# Reading antibody substitutions against the parkin ubiquitin-like domain

The target is the ubiquitin-like domain of parkin, an E3 ubiquitin-protein ligase, from Drosophila melanogaster. The site spans helices and loops rich in charged and polar side chains, and the binder is an antibody Fv.

Target sequence: LSIYVKTNTGKTLTVNLEPQWDIKNVKELVAPQLGLQPDDLKIIFAGKELSDATTIEQCDLGQQSVLHAI

Starting design: VH: EVQLVQSGAEVKKPGESLKISCKGSGYDFTKFKYGWVRQMPGKGLEWMGLINPYFGRAEYSPSFQGQVTISADKSITTAYLQWSSLKASDTAMYYCARLGGRSLGELDSWGQGTLVTVSS VL: DIVMTQTPLSSPVTLGQPASISCRSSQSLLHSDGNNYLSWLQQRPGQPPRLLIYEASNRASGVPDRFSGSGAGTDFTLKISRVEAEDVGVYYCMQGLNRQWTFGGGTKVEIK

Predicted structure:
């Protein structure tokens, strides 16, 4: 599953996710690219913060969906 | 076919180190997470922690934080559970399981178990 | 931690009769997606556990339809409509919400 992660600085990252991964894993992918720790990020989809334990499959994402990292 | 094959039974003395293994086959190992479950003799199941081999970072149940090391080597499709200094209270059956499905609680494939006996 | 409480501890059952196992969680297992993330495991004597039910009510592949799960929120039930000899073992409920996985204490089903 290929999706976009937009940062509050305007940066857009493309990430490839597996259905069995979770939001903590998204943070692990994104945080190093921003010079941050995973715990420093919040992941937002459709205006709602996703918990670390939510799996990618649970998020009901499609190809090229947009997540926001704050 | 999906298989998790664990290393064989171990008999150890207190203070010795041990590393047991769980080898996955029949699927792309790095697409899943792997959990370790302890079952002490005559007792129920206890969650120890998990690893996502793609990222290499383990997460532990609070009861097991600092007590064991969970690791993986994705090049040989293997997860590990390791003690630096065994105690008699570590005597138990240890299972690995693949976390699939939506909630990570869908442990859809289990290893056969590794019996660890620690005695003087 | 979410505490999982199972009752009964032991369920001796006459062959061919139903069995019912209860699991109560200290917090709701209802996820914001509308699903209840509660699993049931079966552990036959001398064997590793196996997944029986996921998302409270869905049977895993190869599980006979005499097994059914129900419930929502904090209260869940596993039923075996007609217990067979191969159903002897210990049944566990399990949850992994908030990345802190916990198991119920187990219920032993045995033929009397």
């Amino acid at each position: 599953l290929s999706i976009y992660v937009k940062t509050n600085t305007g940066k857009t990252l493309t990430v490839n996710l597996e259905p069995q991964w979770d939001i903590k894993n998204v943070k692990e992918l994104v945080a190093p690219q921003l010079g941050l720790q995973p715990d420093d990020l919040k992941i937002i989809f459709a205006g709602k913060e996703l918990s670390d334990a939510t799996t990618i499959e649970q998020c009901d994402l499609g190809q090229q969906s947009v997540l926001h990292a704050i | 076919e999906v298989q998790l094959v664990q290393s064989g039974a171990e008999v150890k003395k207190p203070g010795e180190s041990l590393k047991i293994s769980c080898k996955g086959s029949g699927y792309d190992f790095t697409k899943f997470k792997y959990g370790w479950v302890r079952q002490m003799p005559g007792k129920g199941l206890e969650w120890m922690g998990l690893i996502n081999p793609y990222f290499g970072r383990a997460e532990y149940s609070p009861s097991f934080q600092g007590q064991v090391t969970i690791s993986a080597d994705k090049s040989i499709t293997t997860a590990y559970l390791q003690w630096s200094s065994l105690k008699a209270s570590d005597t138990a059956m240890y299972y690995c399981a693949r976390l699939g499905g939506r909630s990570l609680g869908e442990l859809d494939s289990w290893g056969q178990g590794t019996l660890v006996t620690v005695s003087s | 931690d979410i505490v999982m409480t199972q009752t009964p501890l032991s369920s001796p059952v006459t062959l061919g009769q139903p069995a019912s196992i209860s699991c109560r969680s200290s917090q709701s297992l209802l996820h914001s997606d509308g699903n209840n993330y509660l699993s049931w495991l079966q552990q036959r004597p001398g064997q590793p556990p196996r997944l029986l039910i996921y998302e409270a009510s869905n049977r895993a592949s190869g599980v006979p339809d005499r097994f059914s799960g129900s419930g929502a929120g904090t209260d869940f039930t596993l039923k075996i409509s007609r217990v067979e000899a191969e159903d002897v073992g210990v049944y566990y409920c399990m949850q992994g919400l908030n990345r802190q996985w916990t198991f119920g204490g187990g219920t032993k089903v045995e033929i009397k």

Residues are numbered sequentially along each chain, not by an antibody scheme. All structures and changes in binding are computed, not measured. Each round compares one substitution with the best design so far, called the reference.

## Round 1: heavy-chain L99N

Q: Does heavy-chain L99N reduce the binder's affinity for the target?

A: No, predicted affinity stays about the same. Leu99 in CDR-H3 only grazes target Gln20, and the polar asparagine makes no lasting contact, so there seems to be little to lose. The reference stands.

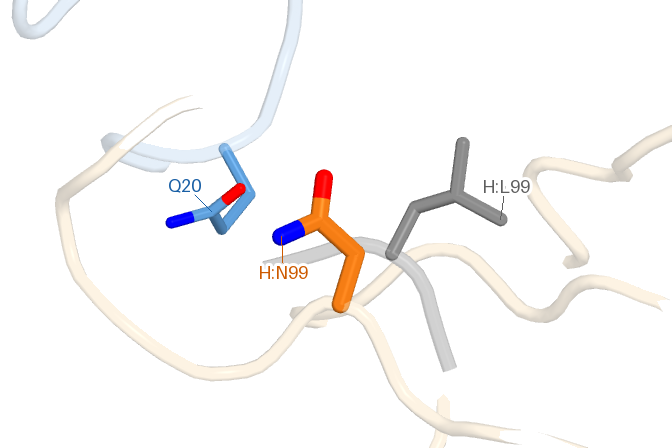
Heavy-chain L99N near target Gln20, with the old side chain in gray, the new one in orange and the target in blue. Only one of the repeated predictions is pictured each time, with dashes for its possible hydrogen bonds; a bond that most other predictions lack is treated as absent in the text.

## Round 2: heavy-chain R102N

Q: What is the call on heavy-chain R102N: keep, cut, or indifferent?

A: Cut; predicted binding worsens. Arg102 in CDR-H3 lies against target Glu57 and forms a salt bridge with it, while making backbone hydrogen bonds to target Thr55 and Gln58. The variant cannot be placed reliably, so its contacts are unknown. A short, neutral amide is probably a poor replacement for a long cation beside a glutamate.

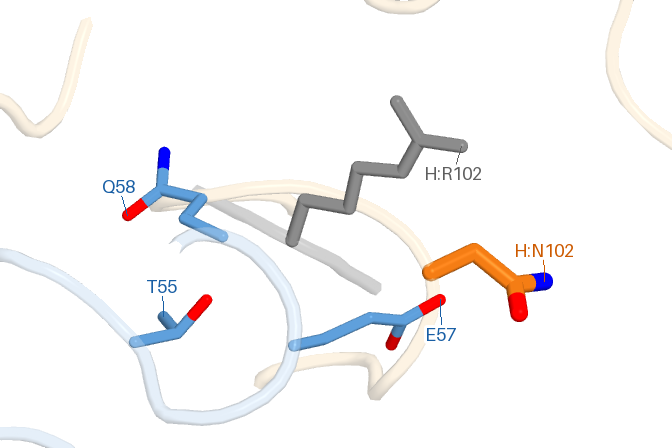
Heavy-chain R102N, overlaid on the reference pose, with target Thr55, Glu57 and Gln58.

## Round 3: heavy-chain K31N

Q: Briefly, what does heavy-chain K31N do to binding?

A: It is predicted to impair it. Lys31 in CDR-H1 rests against target Glu18, and with asparagine no dependable model of the complex emerges. The substitution removes both length and charge, and this round alone cannot say which matters. Lysine stays.

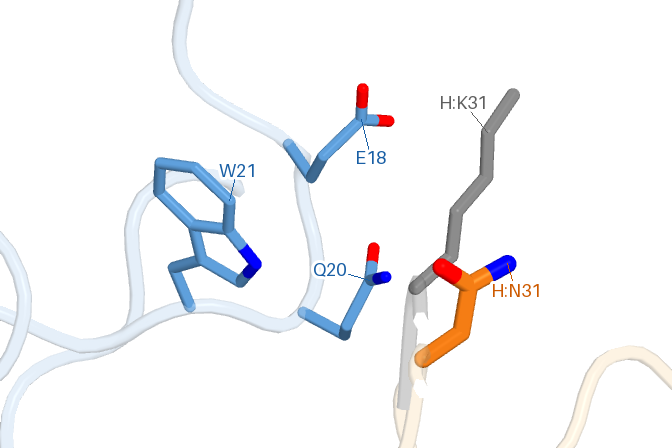
Heavy-chain K31N with target Glu18, Gln20 and Trp21.

## Round 4: heavy-chain N52I

Q: Is the heavy-chain N52I variant predicted to bind the target more strongly?

A: No, it appears comparable. Asn52 in CDR-H2 hydrogen-bonds to target Asn25, which the nonpolar isoleucine merely brushes. Meanwhile, heavy-chain Lys31 gains backbone hydrogen bonds to target Gln20 and Trp21 and settles against that tryptophan. These gains may offset the loss, and the reference is unchanged.

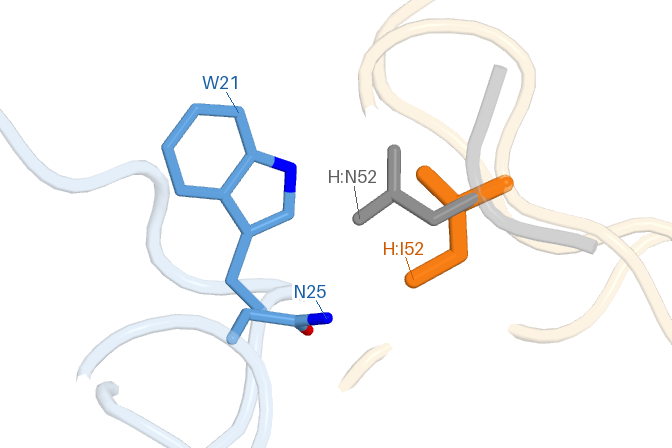
Heavy-chain N52I with target Trp21 and Asn25.

## Round 5: heavy-chain G101R

Q: Is heavy-chain G101R a gain-of-affinity substitution?

A: No, computed affinity is essentially unchanged. Gly101 in CDR-H3 makes a backbone hydrogen bond to target Gln20. Arginine instead lies along target Pro19 and Gln20, makes a backbone hydrogen bond to Thr55 and pairs with Glu57. Heavy-chain Glu59 also gains a salt bridge to target Lys24.

The added contacts do not explain the flat result, though ordering a long, flexible side chain may cost what they return. Glycine stays.

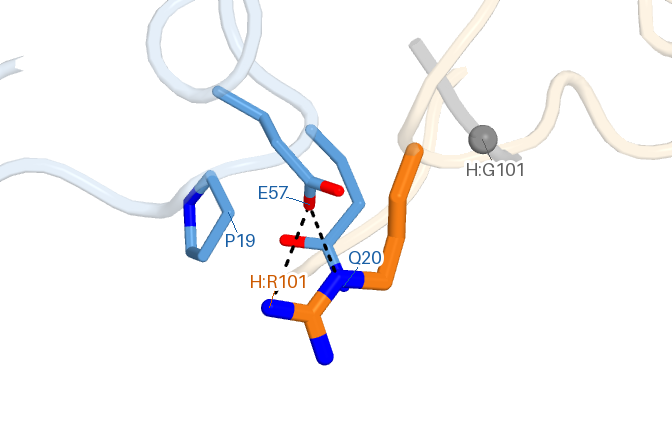
Heavy-chain G101R with target Pro19, Gln20 and Glu57.

## Round 6: light-chain R99E

Q: Does light-chain R99E reduce affinity for the target?

A: Yes, it lowers predicted affinity. Arg99 in CDR-L3 forms a salt bridge with target Asp22 and sits against target Lys24, Asp52 and Ala53. The glutamate variant yields no trustworthy arrangement. Reversing the charge probably replaces attraction with repulsion from the nearby aspartates, and arginine is retained.

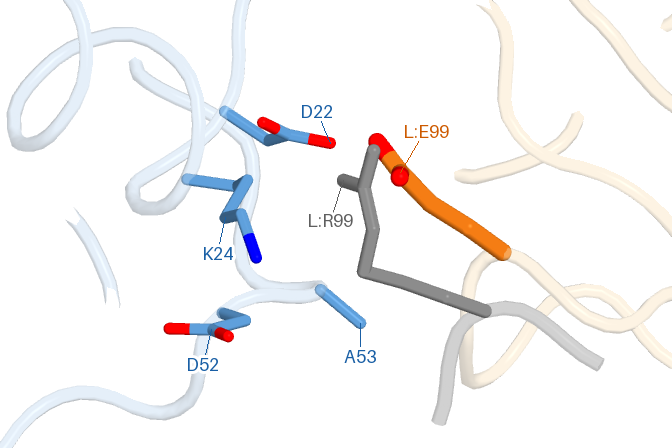
Light-chain R99E, overlaid on the reference pose, with target Asp22, Lys24, Asp52 and Ala53.

## Round 7: light-chain D33N

Q: Keep, cut, or indifferent on light-chain D33N?

A: Indifferent; modelled binding is flat. Asp33 in CDR-L1 has only a glancing contact with target Gln58, and asparagine holds no steady contact. The negative charge seems to matter little in this design, and the reference stands.

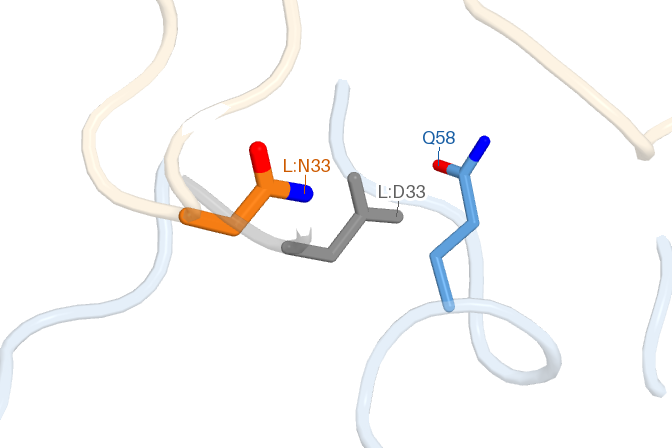
Light-chain D33N with target Gln58.

## Round 8: heavy-chain K33N

Q: In short, how does heavy-chain K33N affect binding?

A: It improves predicted binding. Lys33 in CDR-H1 forms a salt bridge with target Asp22, whereas asparagine hydrogen-bonds to target Asn25. Elsewhere in the heavy chain, Thr30 gains a backbone hydrogen bond to target Trp21, Asn52 closes against target Asn25, and Glu59 pairs with target Lys24.

The shorter side chain may let CDR-H1 and CDR-H2 seat better, which would make the old salt bridge worth giving up. K33N enters the reference.

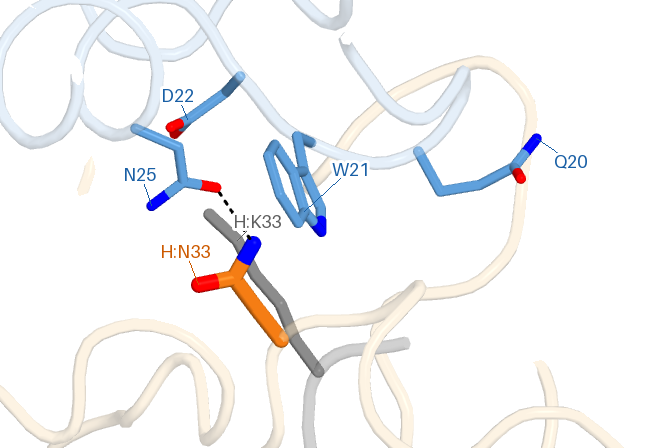
Heavy-chain K33N with target Gln20, Trp21, Asp22 and Asn25.

## Round 9: heavy-chain Y54I

Q: Is the heavy-chain Y54I variant expected to bind more strongly?

A: No, it is expected to bind more weakly. Both tyrosine and isoleucine at this CDR-H2 position lean on target Trp21, so the contacts alone do not explain the drop. A flat aromatic ring plausibly matches the indole better than a branched aliphatic group does. Tyrosine stays.

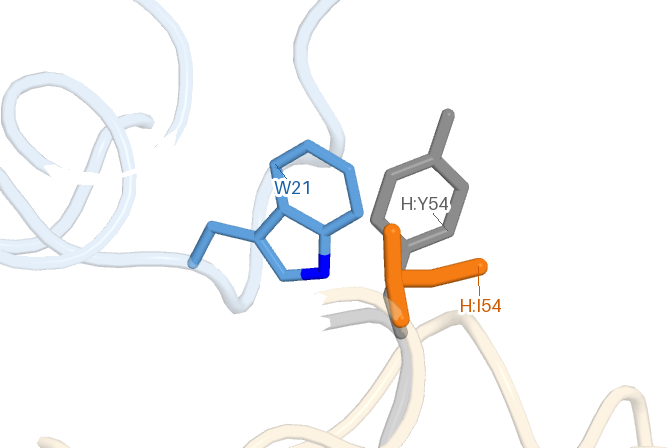
Heavy-chain Y54I with target Trp21.

## Round 10: light-chain Y37Q

Q: Does light-chain Y37Q count as a gain-of-affinity substitution?

A: Yes, predicted affinity improves. Tyr37 in CDR-L1 presses against target Gln58 and hydrogen-bonds to it, while glutamine scarcely reaches it. Heavy-chain Leu104 also loses its packing against target Asp22.

These losses do not account for the gain. Removing a bulky ring might ease crowding, but that is conjecture. Y37Q joins heavy-chain K33N in the reference.

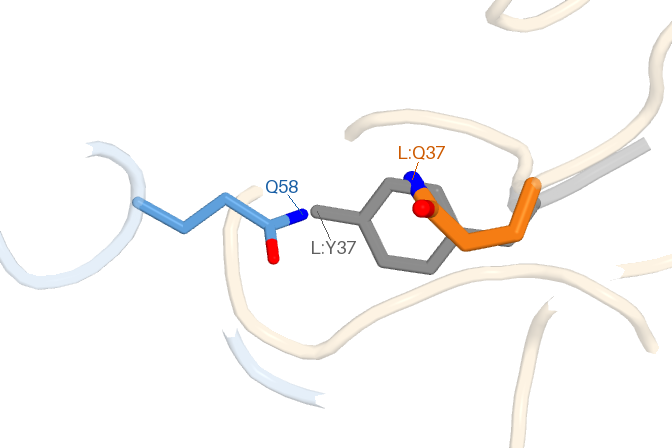
Light-chain Y37Q with target Gln58.

## Round 11: heavy-chain S103N

Q: Does heavy-chain S103N lower the binder's affinity?

A: Yes, computed affinity falls. In the reference, Ser103 in CDR-H3 hydrogen-bonds to target Gln20 and Glu57 and also makes a backbone hydrogen bond to Glu57. Asparagine gives these up and only skims target Thr55 and Gln58. Although also polar, it is probably too large to take the hydroxyl's place. Serine is retained.

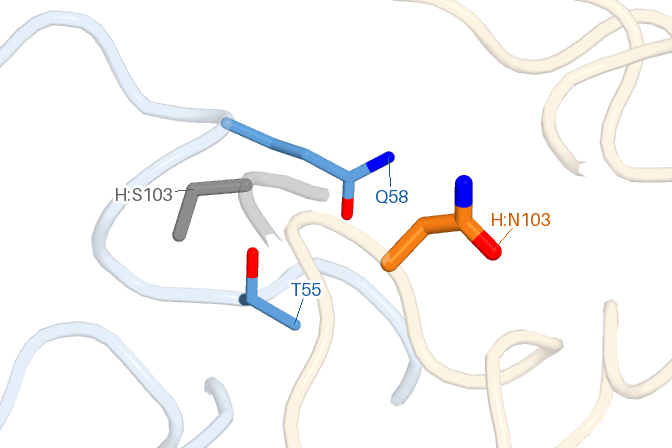
Heavy-chain S103N, with the reference overlaid on the new pose, near target Thr55 and Gln58.

## Round 12: heavy-chain E59H

Q: What is the call on heavy-chain E59H: keep, cut, or indifferent?

A: Cut; predicted binding is far worse. Glu59 in CDR-H2 forms a salt bridge with target Lys24, whereas histidine makes only faint contact with target Asp22, and the binder shifts. Heavy-chain Thr30, Phe32 and Asn33 lose their contacts with target Trp21, Gln20 and Asn25, respectively.

In the new position, heavy-chain Lys31 pairs with target Glu18, and heavy-chain Arg57 pairs with target Asp22 and lies against Lys24, but these do not compensate. Glu59 appears to help hold the reference in register.

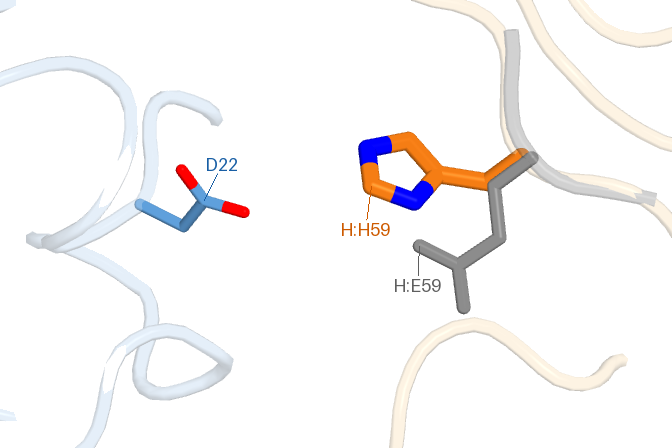
Heavy-chain E59H, with the reference overlaid on the new pose, near target Asp22.

## Round 13: heavy-chain K31Q

Q: Briefly, what does heavy-chain K31Q do to binding?

A: It has essentially no predicted effect. Glutamine at this CDR-H1 position rests against target Glu18 just as lysine does. Since the shorter asparagine fares worse in round 3, albeit on an earlier reference, reach seems more important here than charge. The reference keeps lysine.

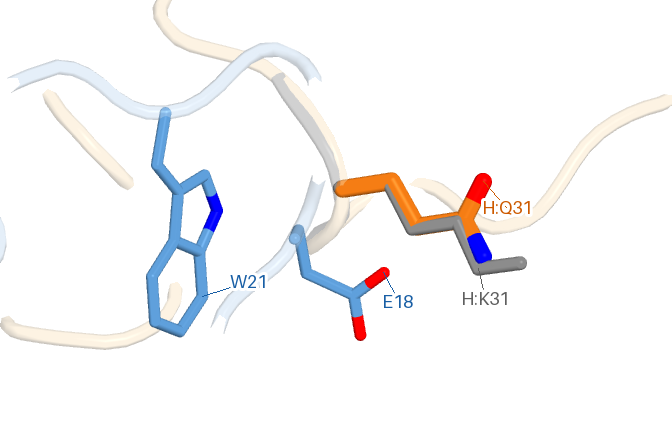
Heavy-chain K31Q with target Glu18 and Trp21.

## Round 14: heavy-chain L104S

Q: Is the heavy-chain L104S variant predicted to bind more strongly?

A: Yes, it binds more strongly in the model. Leu104 in CDR-H3, which starts out against target Thr55, has no stable target contact in the current reference. Serine tucks against target Ala53, hydrogen-bonds to its backbone and makes a backbone hydrogen bond to target Gln58. Light-chain Gln37 gains a hydrogen bond to that same glutamine, while heavy-chain Arg102 stops packing against it.

A small hydroxyl side chain can satisfy backbone groups as leucine cannot, which likely suits this target loop. L104S is carried forward.

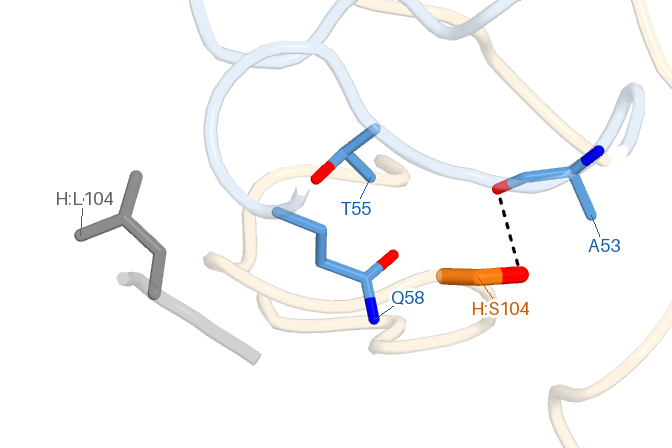
Heavy-chain L104S, with the reference overlaid on the new pose, near target Ala53, Thr55 and Gln58.

## Round 15: heavy-chain G101T

Q: Is heavy-chain G101T a gain-of-affinity substitution?

A: No, it sharply reduces predicted affinity. Gly101 in CDR-H3 now only brushes target Gln20, and the threonine variant cannot be positioned with confidence, so contacts offer no explanation.

Size alone is an unlikely cause, since arginine is tolerated in round 5. Threonine's branching next to the backbone may distort the loop, or the loop may have become less forgiving since then. Glycine stays.

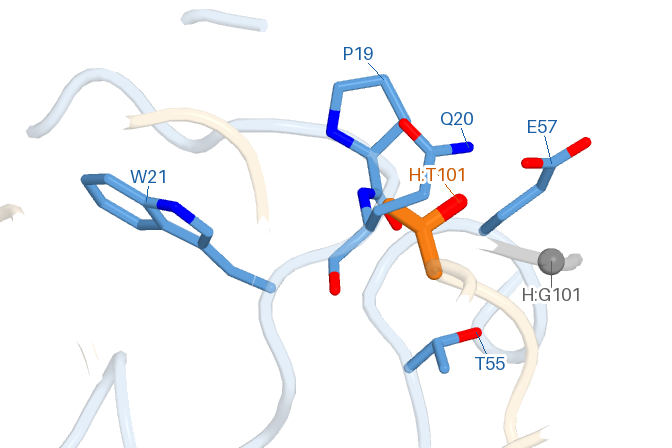
Heavy-chain G101T, overlaid on the reference pose, with target Pro19, Gln20, Trp21, Thr55 and Glu57.

## Round 16: heavy-chain R57N

Q: Does heavy-chain R57N reduce affinity for the target?

A: No, modelled affinity stays about as it is. Arg57 in CDR-H2 lies against target Glu28 and Pro38 and forms a salt bridge with Glu28, but it also sits near the positive target Lys24. Asparagine only grazes Glu28. Losing an attraction and a repulsion together may roughly cancel, and the reference stands.

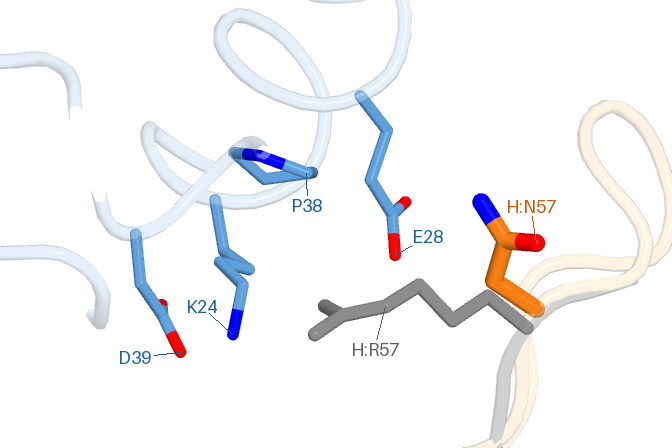
Heavy-chain R57N with target Lys24, Glu28, Pro38 and Asp39.

## The resulting design

The best design carries heavy-chain K33N and L104S with light-chain Y37Q. It is predicted to bind far better than the starting design, and its interface is modelled with confidence.

Final sequence: VH: EVQLVQSGAEVKKPGESLKISCKGSGYDFTKFNYGWVRQMPGKGLEWMGLINPYFGRAEYSPSFQGQVTISADKSITTAYLQWSSLKASDTAMYYCARLGGRSSGELDSWGQGTLVTVSS VL: DIVMTQTPLSSPVTLGQPASISCRSSQSLLHSDGNNQLSWLQQRPGQPPRLLIYEASNRASGVPDRFSGSGAGTDFTLKISRVEAEDVGVYYCMQGLNRQWTFGGGTKVEIK

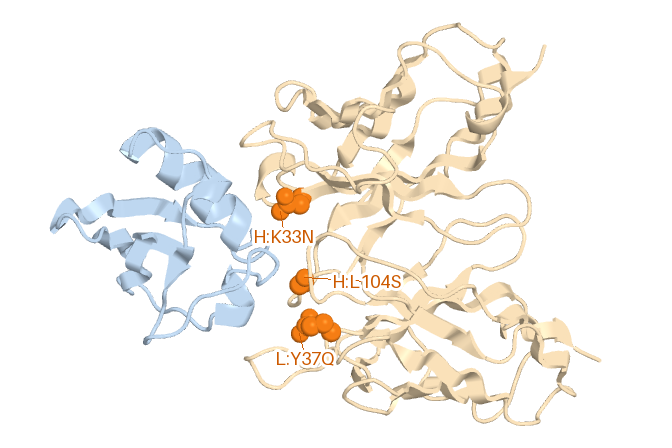
The whole final complex, with the target in pale blue, the binder in pale orange and the side chains that differ from the start as orange spheres.

## What this target wants from a binder

The predictions favor aromatic packing around target Trp21, supplied by heavy-chain Tyr54 and the untested Phe55, with a short amide at heavy-chain position 33 to meet target Asn25. They also favor matched charges: heavy-chain Glu59 for target Lys24, light-chain Arg99 for target Asp22, and heavy-chain Arg102 beside target Glu57.

Around that last arginine, CDR-H3 fares well with small residues, namely glycine at 101 and serines at 103 and 104. Heavy-chain position 31 appears to need the reach of lysine or glutamine, and light-chain position 37 prefers glutamine to tyrosine beside target Gln58. Heavy-chain positions 52, 57 and 99 and light-chain position 33 tolerate the substitutions tried.

The predictions argue most strongly against histidine at heavy-chain position 59 and threonine at 101. They also disfavor isoleucine at heavy-chain position 54, asparagine at heavy-chain positions 31, 102 or 103, and a negative charge at light-chain position 99, facing the target's aspartates.